Lecture notes: a nanobody on the DksA C4-type domain-containing protein of Pedobacter

Target, a DksA C4-type domain-containing protein from unclassified Pedobacter (possibly one domain of it): MQNLTIQELFDNFERLNKEVDVIEKEISEIEFDDHSTKEFITADQAEQYLQDAAAFELRQNELEKLKQQVIEVADILSDKLCRVNTKVKLIDKDDNCEVLVYCSEGSIIVEDCKSEEKEIIVE
Starting binder, a nanobody: QVQLVESGGGLVQAGGSLRLSCAASGFRISYTEMYWYRQAPGKEREWVAAINGIRFRTEYADSVKGRFTISRDNAKNTVYLQMNSLKPEDTAVYYCYVRLEEEYWGQGTQVTVSA

Predicted structure:
């Protein structure tokens, strides 16, 4: 939403991207027999294939909906980051670390923390 | 600091397959456009494939369409190039590339396809 803070938008962006990753992995692990090399199949095999194909298609549709949500959040976040035109320090709550987030040529860039501990302070 | 490290190159017979990896550090690949390029001896570096994580798109040079597949593993911060049906003409050093504030190239990995 446009009323969300940059930190809240980043939290949503990260969450949605992880959800996409999970579903993409699930889909990549689905295997079902397409029977293309067989002269014929039983009626039971045909019905199981149709069920498997329908389930696969449903999961693909769910993935596409998530991808559209990622794009929507990314457009809002990218616009705000580009207007600020500098690196914004945000919290990655899953890794419990600080990251630098900014816009570069229409892309959202996230620079990682140097370590799992604290940053080295240079004066 | 941003680093790209390619691996997986080697010698393979024509018709064979290889999978290249590009391990990225210092930034997250899931939100950027990542590229594969290649350079044969005495030739200019040429674009091979691209993947855009935010827009969920892939693109390929005409010479590799249908044979090569670019993909990513966001958890490992790694981009892959699956190369199938390899030809001697695919012999080159393959480079991973990203443009952030600056341009970054990996060191390259040699792919050699024997007849």
């Amino acid at each position: 939403m446009q009323n969300l803070t940059i930190q809240e938008l980043f939290d949503n962006f990260e969450r949605l991207n992880k959800e996409v990753d999970v579903i993409e992995k699930e889909i990549s692990e689905i295997e079902f027999d397409d029977h293309s090399t067989k002269e014929f199949i039983t009626a039971d095999q045909a019905e199981q294939y149709l069920q498997d194909a329908a389930a696969f298609e449903l999961r693909q549709n769910e993935l596409e909906k998530l991808k559209q949500q990622v794009i929507e959040v990314a457009d809002i976040l990218s616009d705000k980051l580009c207007r600020v035109n500098t690196k914004v320090k945000l919290i990655d709550k899953d890794d419990n670390c600080e990251v630098l987030v900014y816009c570069s040529e229409g892309s959202i860039i996230v620079e990682d923390c140097k370590s799992e501990e604290k940053e080295i302070i240079v004066e | 600091q941003v680093q790209l490290v390619e691996s997986g190159g080697g010698l393979v017979q024509a018709g064979g397959s290889l999978r290249l990896s590009c391990a990225a550090s210092g930034f997250r690949i899931s939100y950027t456009e990542m590229y594969w390029y290649r350079q044969a001896p005495g030739k200019e570096r040429e674009w091979v494939a691209a993947i855009n994580g935010i827009r969920f798109r892939t693109e390929y040079a005409d010479s590799v369409k249908g044979r090569f597949t670019i993909s990513r593993d966001n958890a490992k911060n790694t981009v892959y190039l699956q190369m199938n049906s390899l030809k001697p003409e695919d012999t080159a050093v393959y480079y991973c590339y990203v443009r952030l504030e600056e341009e970054y190239w990996g060191q390259g990995t040699q792919v050699t396809v024997s007849a």

Residues were numbered sequentially along each chain as shown, not by an antibody scheme. The structures and the rankings alike were computed, and no experiment stands behind any statement about binding here.

The site on the target combined helices and strands. Its greasy part included Phe10, Phe13, Val20, Val70, Ile71, Ile108, Ile109 and Val110. Around these lay many acids, among them Glu14, Asp21, Asp75, Asp92, Glu105 and Asp112. In the starting model, the binder's CDR1 placed Arg28 among the acids and Tyr31 against Phe13, Asn17 and Val110. CDR2 set Phe56 on Val20, Lys67, Val70 and Ile71, with Arg55 in a salt bridge to Asp75. CDR3 added Arg99 beside Glu105 and Leu100 on Ile109. Each mutant below was compared with the baseline, meaning the best design up to that point.

The first mutant was p.Arg57Glu, a charge reversal in CDR2. Arg57 had no steady contact with the target. The mutant ranked better than the starting design and became the baseline. Glu57 made no steady contact either, but the binder's Tyr31 shifted, gaining Phe10 and Ile108 and losing Asn17. Why a swap at a non-contacting position should do this is not explained by the contacts.

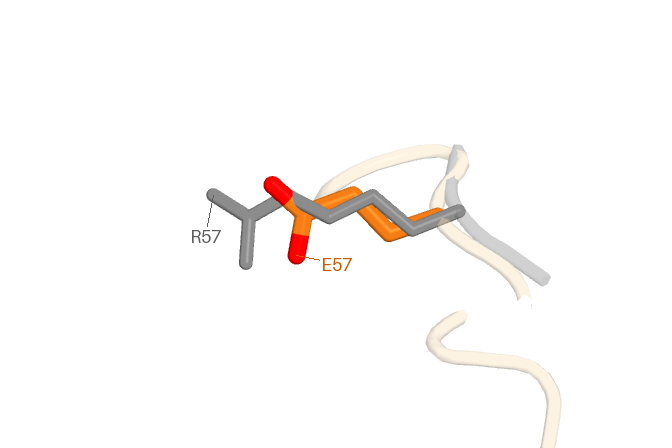
Close-up of p.Arg57Glu, with the old side chain in gray and the new one in orange; no target residue, which would be blue, is close enough to be drawn. These views use one predicted model apiece and draw its polar contacts as dashes; some don't hold up in repeat predictions, and the text doesn't count them.

Next came p.Tyr31Phe in CDR1. In the baseline, Tyr31 packed on the target's Phe10, Phe13, Ile108 and Val110 and hydrogen-bonded to Glu14. Predicted binding was essentially unchanged, so the baseline stayed. Phe31 kept all of the packing and lost only the bond to Glu14, while the backbone hydrogen bond from Leu100 to Ser104 also disappeared. The aromatic ring probably mattered more here than the hydroxyl.

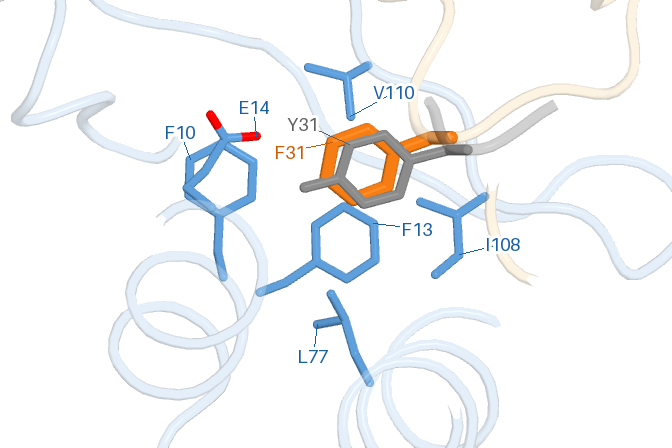
Close-up of p.Tyr31Phe with the target's Phe10, Phe13, Glu14, Leu77, Ile108 and Val110.

The mutant p.Tyr31His/p.Ile54Leu changed CDR1 and CDR2 together. Tyr31 had the contacts just described, and Ile54 packed on the target's Ala74 and Ile108. The pair was predicted to destabilize the complex, and the baseline was kept. His31 still hydrogen-bonded to Glu14 but lost Phe10 and Val110, touching Asn17 instead; Leu54 packed on Phe13 and Ala74. A smaller, more polar ring may suit this greasy patch less well, though the two swaps cannot be separated.

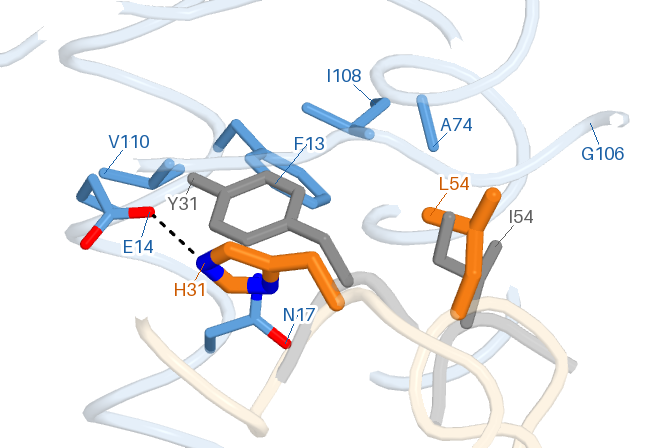
Close-up of p.Tyr31His/p.Ile54Leu with the target's Phe13, Glu14, Asn17, Ala74, Gly106, Ile108 and Val110.

In p.Phe56Leu, the swap fell on the CDR2 ring that lay over Val20, Lys67, Val70 and Ile71 of the target. The mutant ranked worse and was not carried forward. Leu56 packed only on Lys67, and Tyr31 lost Phe10. The likely reason is size: leucine has no broad aromatic face to cover the patch.

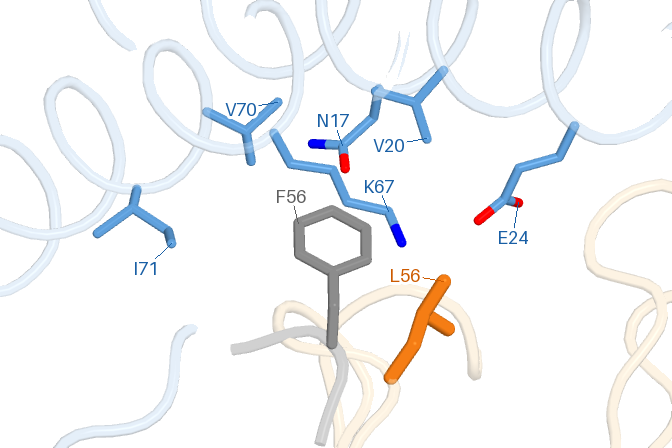
Close-up of p.Phe56Leu with the target's Asn17, Val20, Glu24, Lys67, Val70 and Ile71.

The mutant p.Ile54Val trimmed one carbon from a CDR2 side chain that packed on the target's Ala74 and Ile108. This was predicted to be advantageous, and the mutant became the new baseline, now carrying Glu57 and Val54. Val54 packed on Phe13 instead, and the Leu100 backbone bond to Ser104 was lost. The contact list grew no richer, so it does not account for the gain; a slightly smaller side chain may simply fit better.

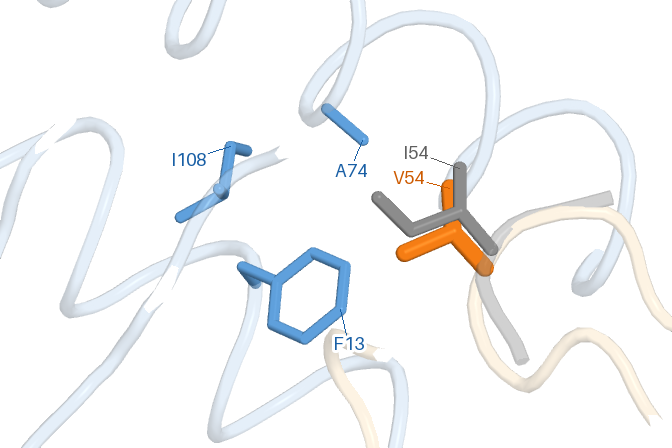
Close-up of p.Ile54Val with the target's Phe13, Ala74 and Ile108.

The swap p.Phe56Leu was then made again, on this new baseline, where Phe56 still covered Val20, Lys67, Val70 and Ile71. Predicted binding was greatly reduced, and the baseline held. Leu56 again kept only Lys67, and Tyr31 again lost Phe10. Gly26 gained a backbone-to-backbone hydrogen bond with Asp112 and Thr32 packed on Ile109, but these did not make up for the loss. The same inference applies: the patch seems to need the bulk of the ring.

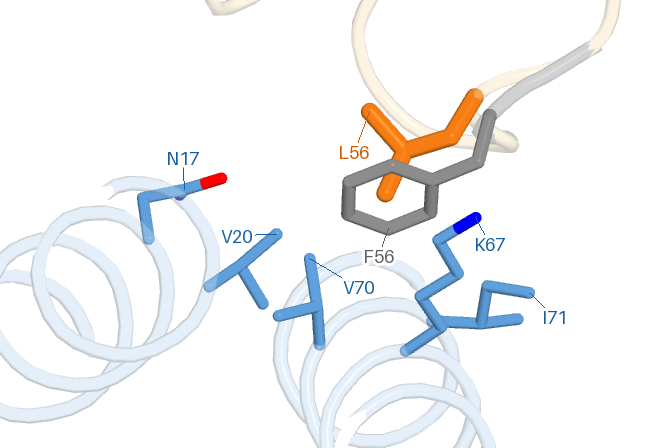
Close-up of p.Phe56Leu on the newer baseline, with the target's Asn17, Val20, Lys67, Val70 and Ile71.

In CDR3, p.Arg99Glu reversed the charge of a residue that formed a salt bridge with the target's Glu105. The swap was predicted to be tolerated, with little difference in rank, and the baseline stayed. Glu99 now sat near Glu105, acid beside acid. One would expect a penalty, so the original salt bridge probably contributed little in the model.

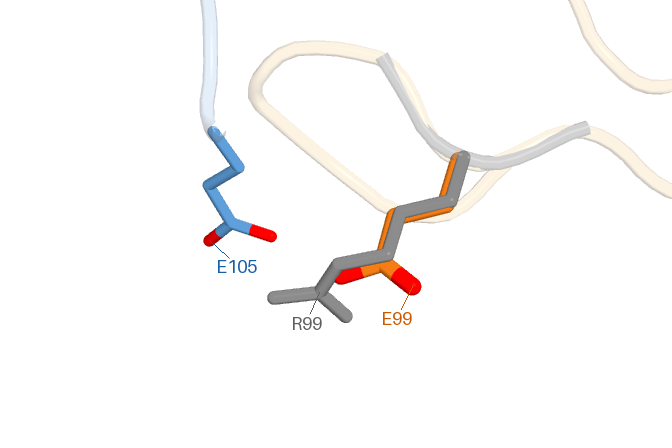
Close-up of p.Arg99Glu with the target's Glu105.

The mutant p.Tyr31Asp/p.Leu100Arg put charge at two greasy contacts. Tyr31 packed on Phe10, Phe13, Glu14, Ile108 and Val110 and hydrogen-bonded to Glu14; Leu100 packed on Ile109. The pair was predicted to be severely damaging and was dropped. The model gave no trustworthy placement, so new contacts cannot be read. Asp31 would bring a negative charge towards Glu14 and the greasy residues, a plausible part of the trouble, but the share of each swap is unknown.

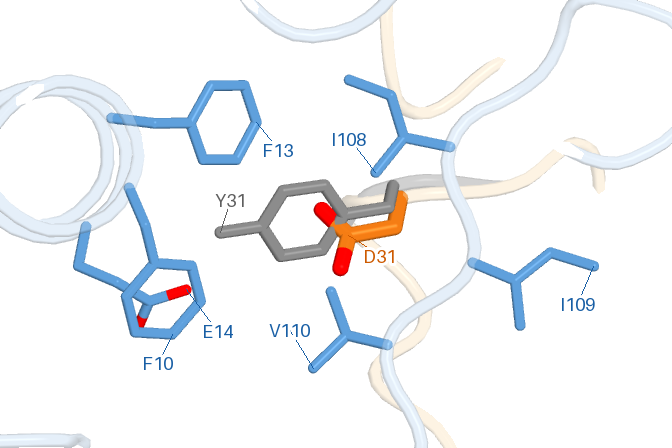
Close-up of p.Tyr31Asp, laid onto the earlier design's pose, with the target's Phe10, Phe13, Glu14, Ile108, Ile109 and Val110.

With p.Arg55Tyr, a CDR2 arginine that formed a salt bridge with the target's Asp75 became aromatic. Predicted binding was about the same, and the baseline was retained. Tyr55 packed on Ile71 and hydrogen-bonded to Asp75, while Gly26 gained its backbone bond with Asp112. Tyrosine can both pack and hydrogen-bond, which may have offset the lost charge pair.

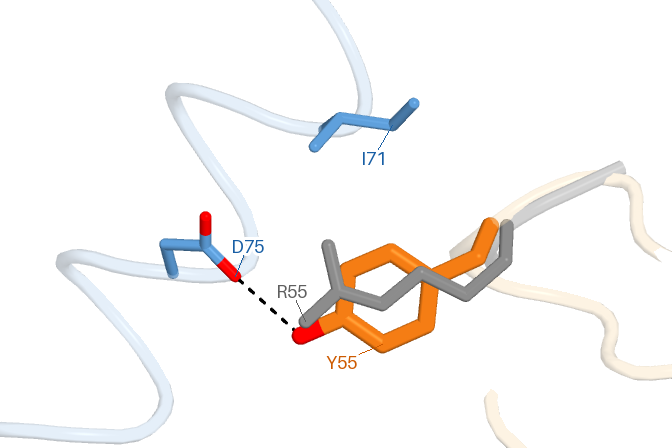
Close-up of p.Arg55Tyr with the target's Ile71 and Asp75.

The mutant p.Tyr31Ile/p.Phe56Pro replaced both large aromatic contacts: Tyr31, on Phe10, Phe13, Glu14, Ile108 and Val110, and Phe56, on Val20, Lys67, Val70 and Ile71. It ranked far worse, leaving the baseline in place. Again no reliable pose emerged to compare. Loss of both rings is a reasonable suspect, but the result cannot be divided between them.

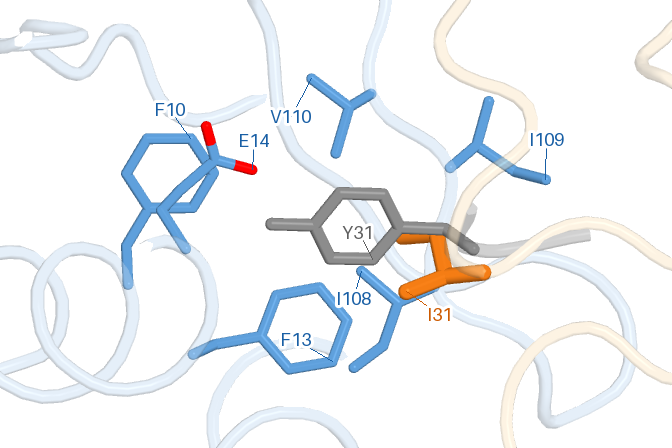
Close-up of p.Tyr31Ile with the target's Phe10, Phe13, Glu14, Ile108, Ile109 and Val110.

Position 99 was revisited with p.Arg99Lys, starting again from the arginine paired with Glu105. The mutant ranked level with the baseline, which did not change. Lys99 kept the salt bridge, and Gly26 gained the backbone bond with Asp112. Since a glutamate was also tolerated here, preserved charge is not needed to explain the result.

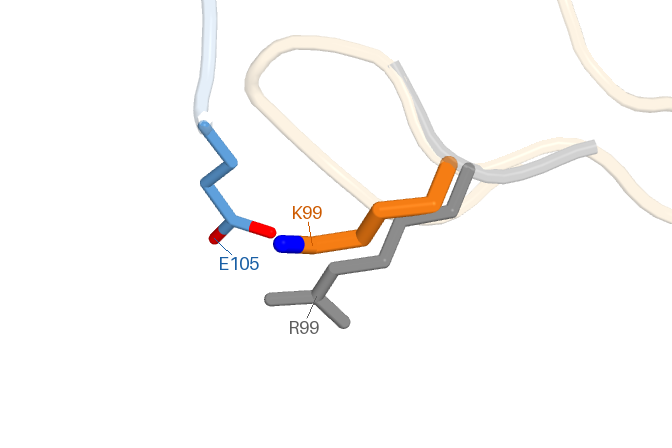
Close-up of p.Arg99Lys with the target's Glu105.

At the start of CDR1, p.Gly26Leu added a greasy side chain where glycine made only slight contact with the target's Val110, Glu111 and Asp112. The complex was predicted to be neither stabilized nor destabilized to any real degree, so the baseline stood. Leu26 formed a backbone-to-backbone hydrogen bond with Asp112. That bond belongs to the main chain, and the added side chain apparently found little to do.

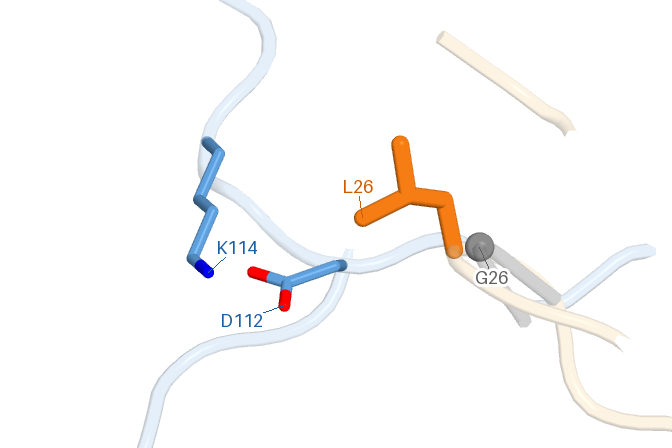
Close-up of p.Gly26Leu with the target's Asp112 and Lys114.

The polar counterpart, p.Gly26Asn, replaced the same lightly touching glycine. Predicted binding was again unchanged, and the baseline remained. Asn26 made the same backbone bond with Asp112. Greasy or polar, the side chain made little difference, which suggests an undemanding edge of the interface.

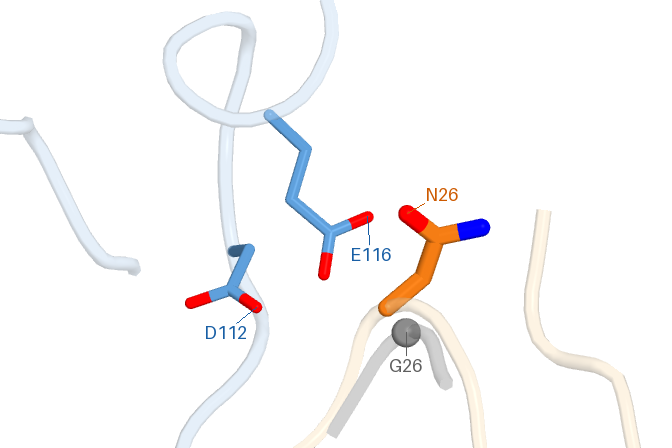
Close-up of p.Gly26Asn with the target's Asp112 and Glu116.

The swap p.Arg55Thr shortened the CDR2 residue paired with Asp75. It was predicted to be tolerated, and the baseline carried on. Thr55 lost the salt bridge and came only lightly near Ile71; Phe56 lost its contact with Ile71, and Gly26 gained the bond with Asp112. On this baseline, the charge pair with Asp75 seems not to have been essential.

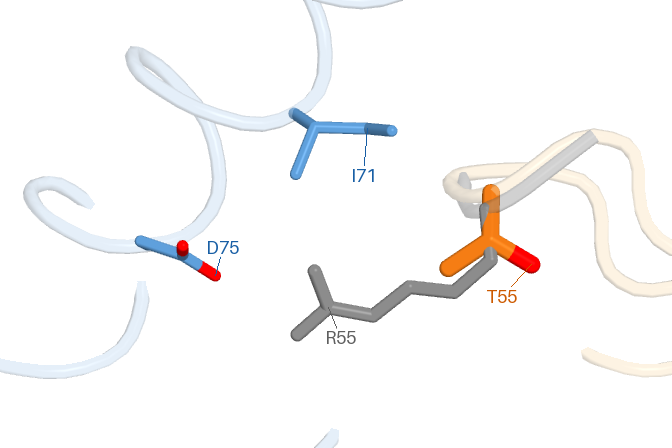
Close-up of p.Arg55Thr with the target's Ile71 and Asp75.

The mutant p.Tyr31Val/p.Glu101Gly joined CDR1 and CDR3. Tyr31 had its usual packing and its bond to Glu14. Glu101 formed a salt bridge with the target's Lys87 and packed on Tyr102, though it also sat near Glu111, a like charge. The pair was predicted to destabilize the complex strongly and was set aside. Val31 packed on Phe13, Ile109 and Val110, and Gly101 made a backbone hydrogen bond to Ser104. Gly26 gained its Asp112 bond, while Val54 lost Phe13. Valine is greasy but small and cannot replace the ring or its hydrogen bond, a likely contributor, though Glu101 was lost as well.

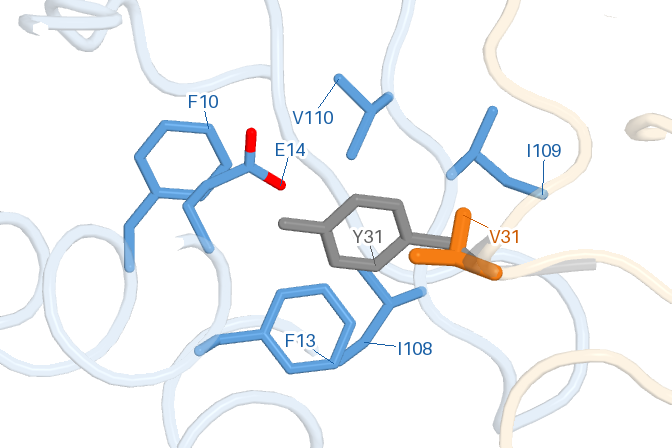
Close-up of p.Tyr31Val with the target's Phe10, Phe13, Glu14, Ile108, Ile109 and Val110.

In p.Glu33Val/p.Gly53Val, one swap lay in CDR1 and the other in CDR2; neither Glu33 nor Gly53 steadily touched the target. The mutant ranked better and became the baseline, adding Val33 and Val53 to Glu57 and Val54. The new valines made no steady contact either. Elsewhere, Arg55 gained packing on Ile71 and Glu101 a hydrogen bond to Tyr102, while Glu101 lost Lys87, Arg28 lost a backbone bond with Val110, and Val54 lost Phe13. These mixed changes do not explain the gain, nor show which valine mattered.

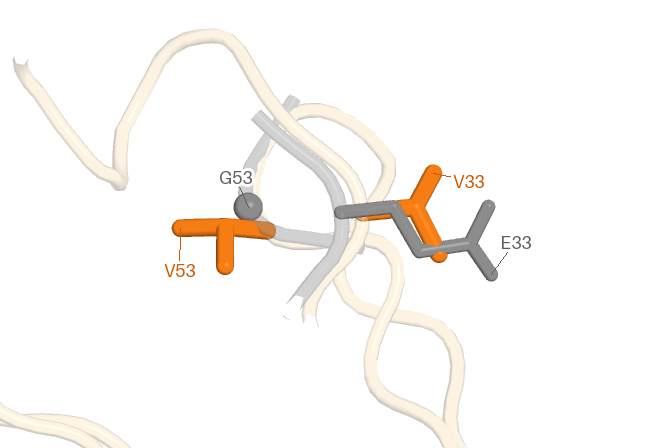
Close-up of p.Glu33Val/p.Gly53Val; no target residue is close enough to be drawn.

On this baseline, p.Arg55Asn altered a residue that packed on the target's Ile71 and formed a salt bridge with Asp75. Predicted binding was reduced, and the baseline was kept. Asn55 still packed on Ile71 but lost the salt bridge. That loss may have hurt, yet threonine lost it too without penalty on the earlier baseline, so the reason remains uncertain.

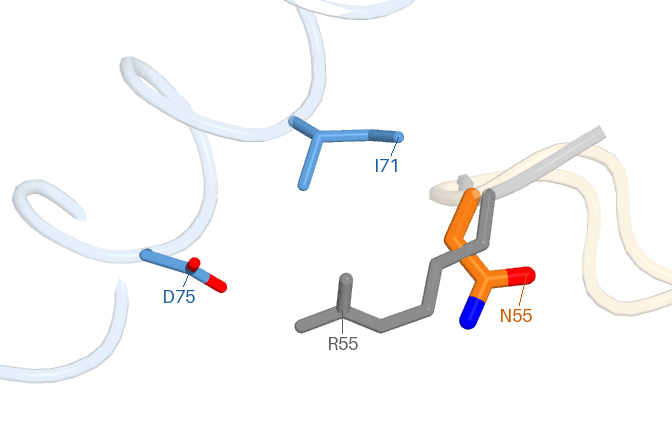
Close-up of p.Arg55Asn with the target's Ile71 and Asp75.

The mutant p.Arg28Asn changed the CDR1 arginine that formed salt bridges with the target's Glu14, Asp92 and Asp112 and packed on Val110. It was predicted to be highly damaging, and the baseline stood. Asn28 kept the packing on Val110 and a hydrogen bond to Glu14, but every salt bridge was gone; Tyr31 lost Glu14 and Arg55 lost Ile71. An uncharged side chain cannot balance a cluster of acids, which is the probable cause.

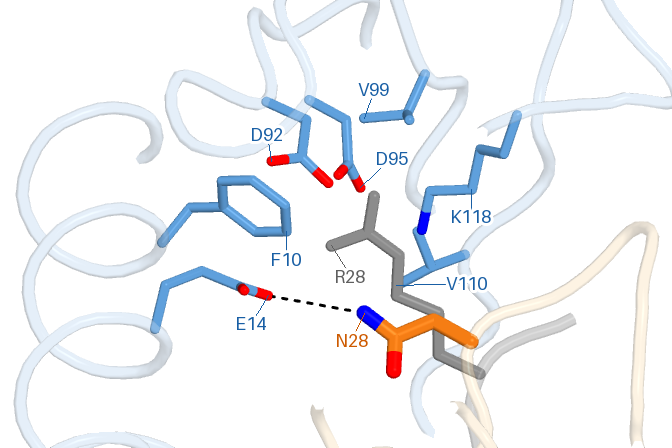
Close-up of p.Arg28Asn with the target's Phe10, Glu14, Asp92, Asp95, Val99, Val110 and Lys118.

The best design was therefore the start with p.Glu33Val/p.Gly53Val/p.Ile54Val/p.Arg57Glu, and it ranked far better than the start.

Best design: QVQLVESGGGLVQAGGSLRLSCAASGFRISYTVMYWYRQAPGKEREWVAAINVVRFETEYADSVKGRFTISRDNAKNTVYLQMNSLKPEDTAVYYCYVRLEEEYWGQGTQVTVSA

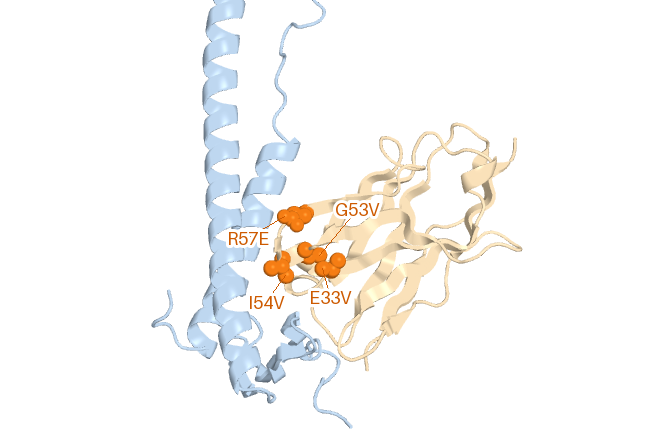
The whole final complex, with the target in pale blue, the binder in pale orange and the side chains that differ from the start as orange spheres.

What did this target want from a binder, as far as the predictions go? They favored a positive, long side chain at position 28, where arginine met Glu14, Asp92 and Asp112; asparagine was a poor substitute. At position 31 they favored an aromatic ring over Phe10, Phe13, Ile108 and Val110. Tyrosine and phenylalanine ranked alike, while histidine, aspartate, isoleucine and valine all appeared in losing mutants, each alongside another swap. Position 56 called for phenylalanine over Val20, Lys67, Val70 and Ile71, since leucine failed on two baselines.

Other positions were less strict. Valine was preferred to isoleucine at 54. Position 55 accepted tyrosine or threonine on one baseline, but asparagine ranked worse on a later one, so arginine is the safer choice. Positions 26 and 99 tolerated every swap tried. Leu100 packed on Ile109 and Glu101 met Tyr102, but both were changed only in company, so their own worth is unsettled. The gains from Glu57 and from the Val33 and Val53 pair came without direct contact, a reminder that a contact list is not the whole account. The predictions advise against shrinking the ring at 56 or removing the charge at 28, and they give reason to be wary of losing the ring at 31.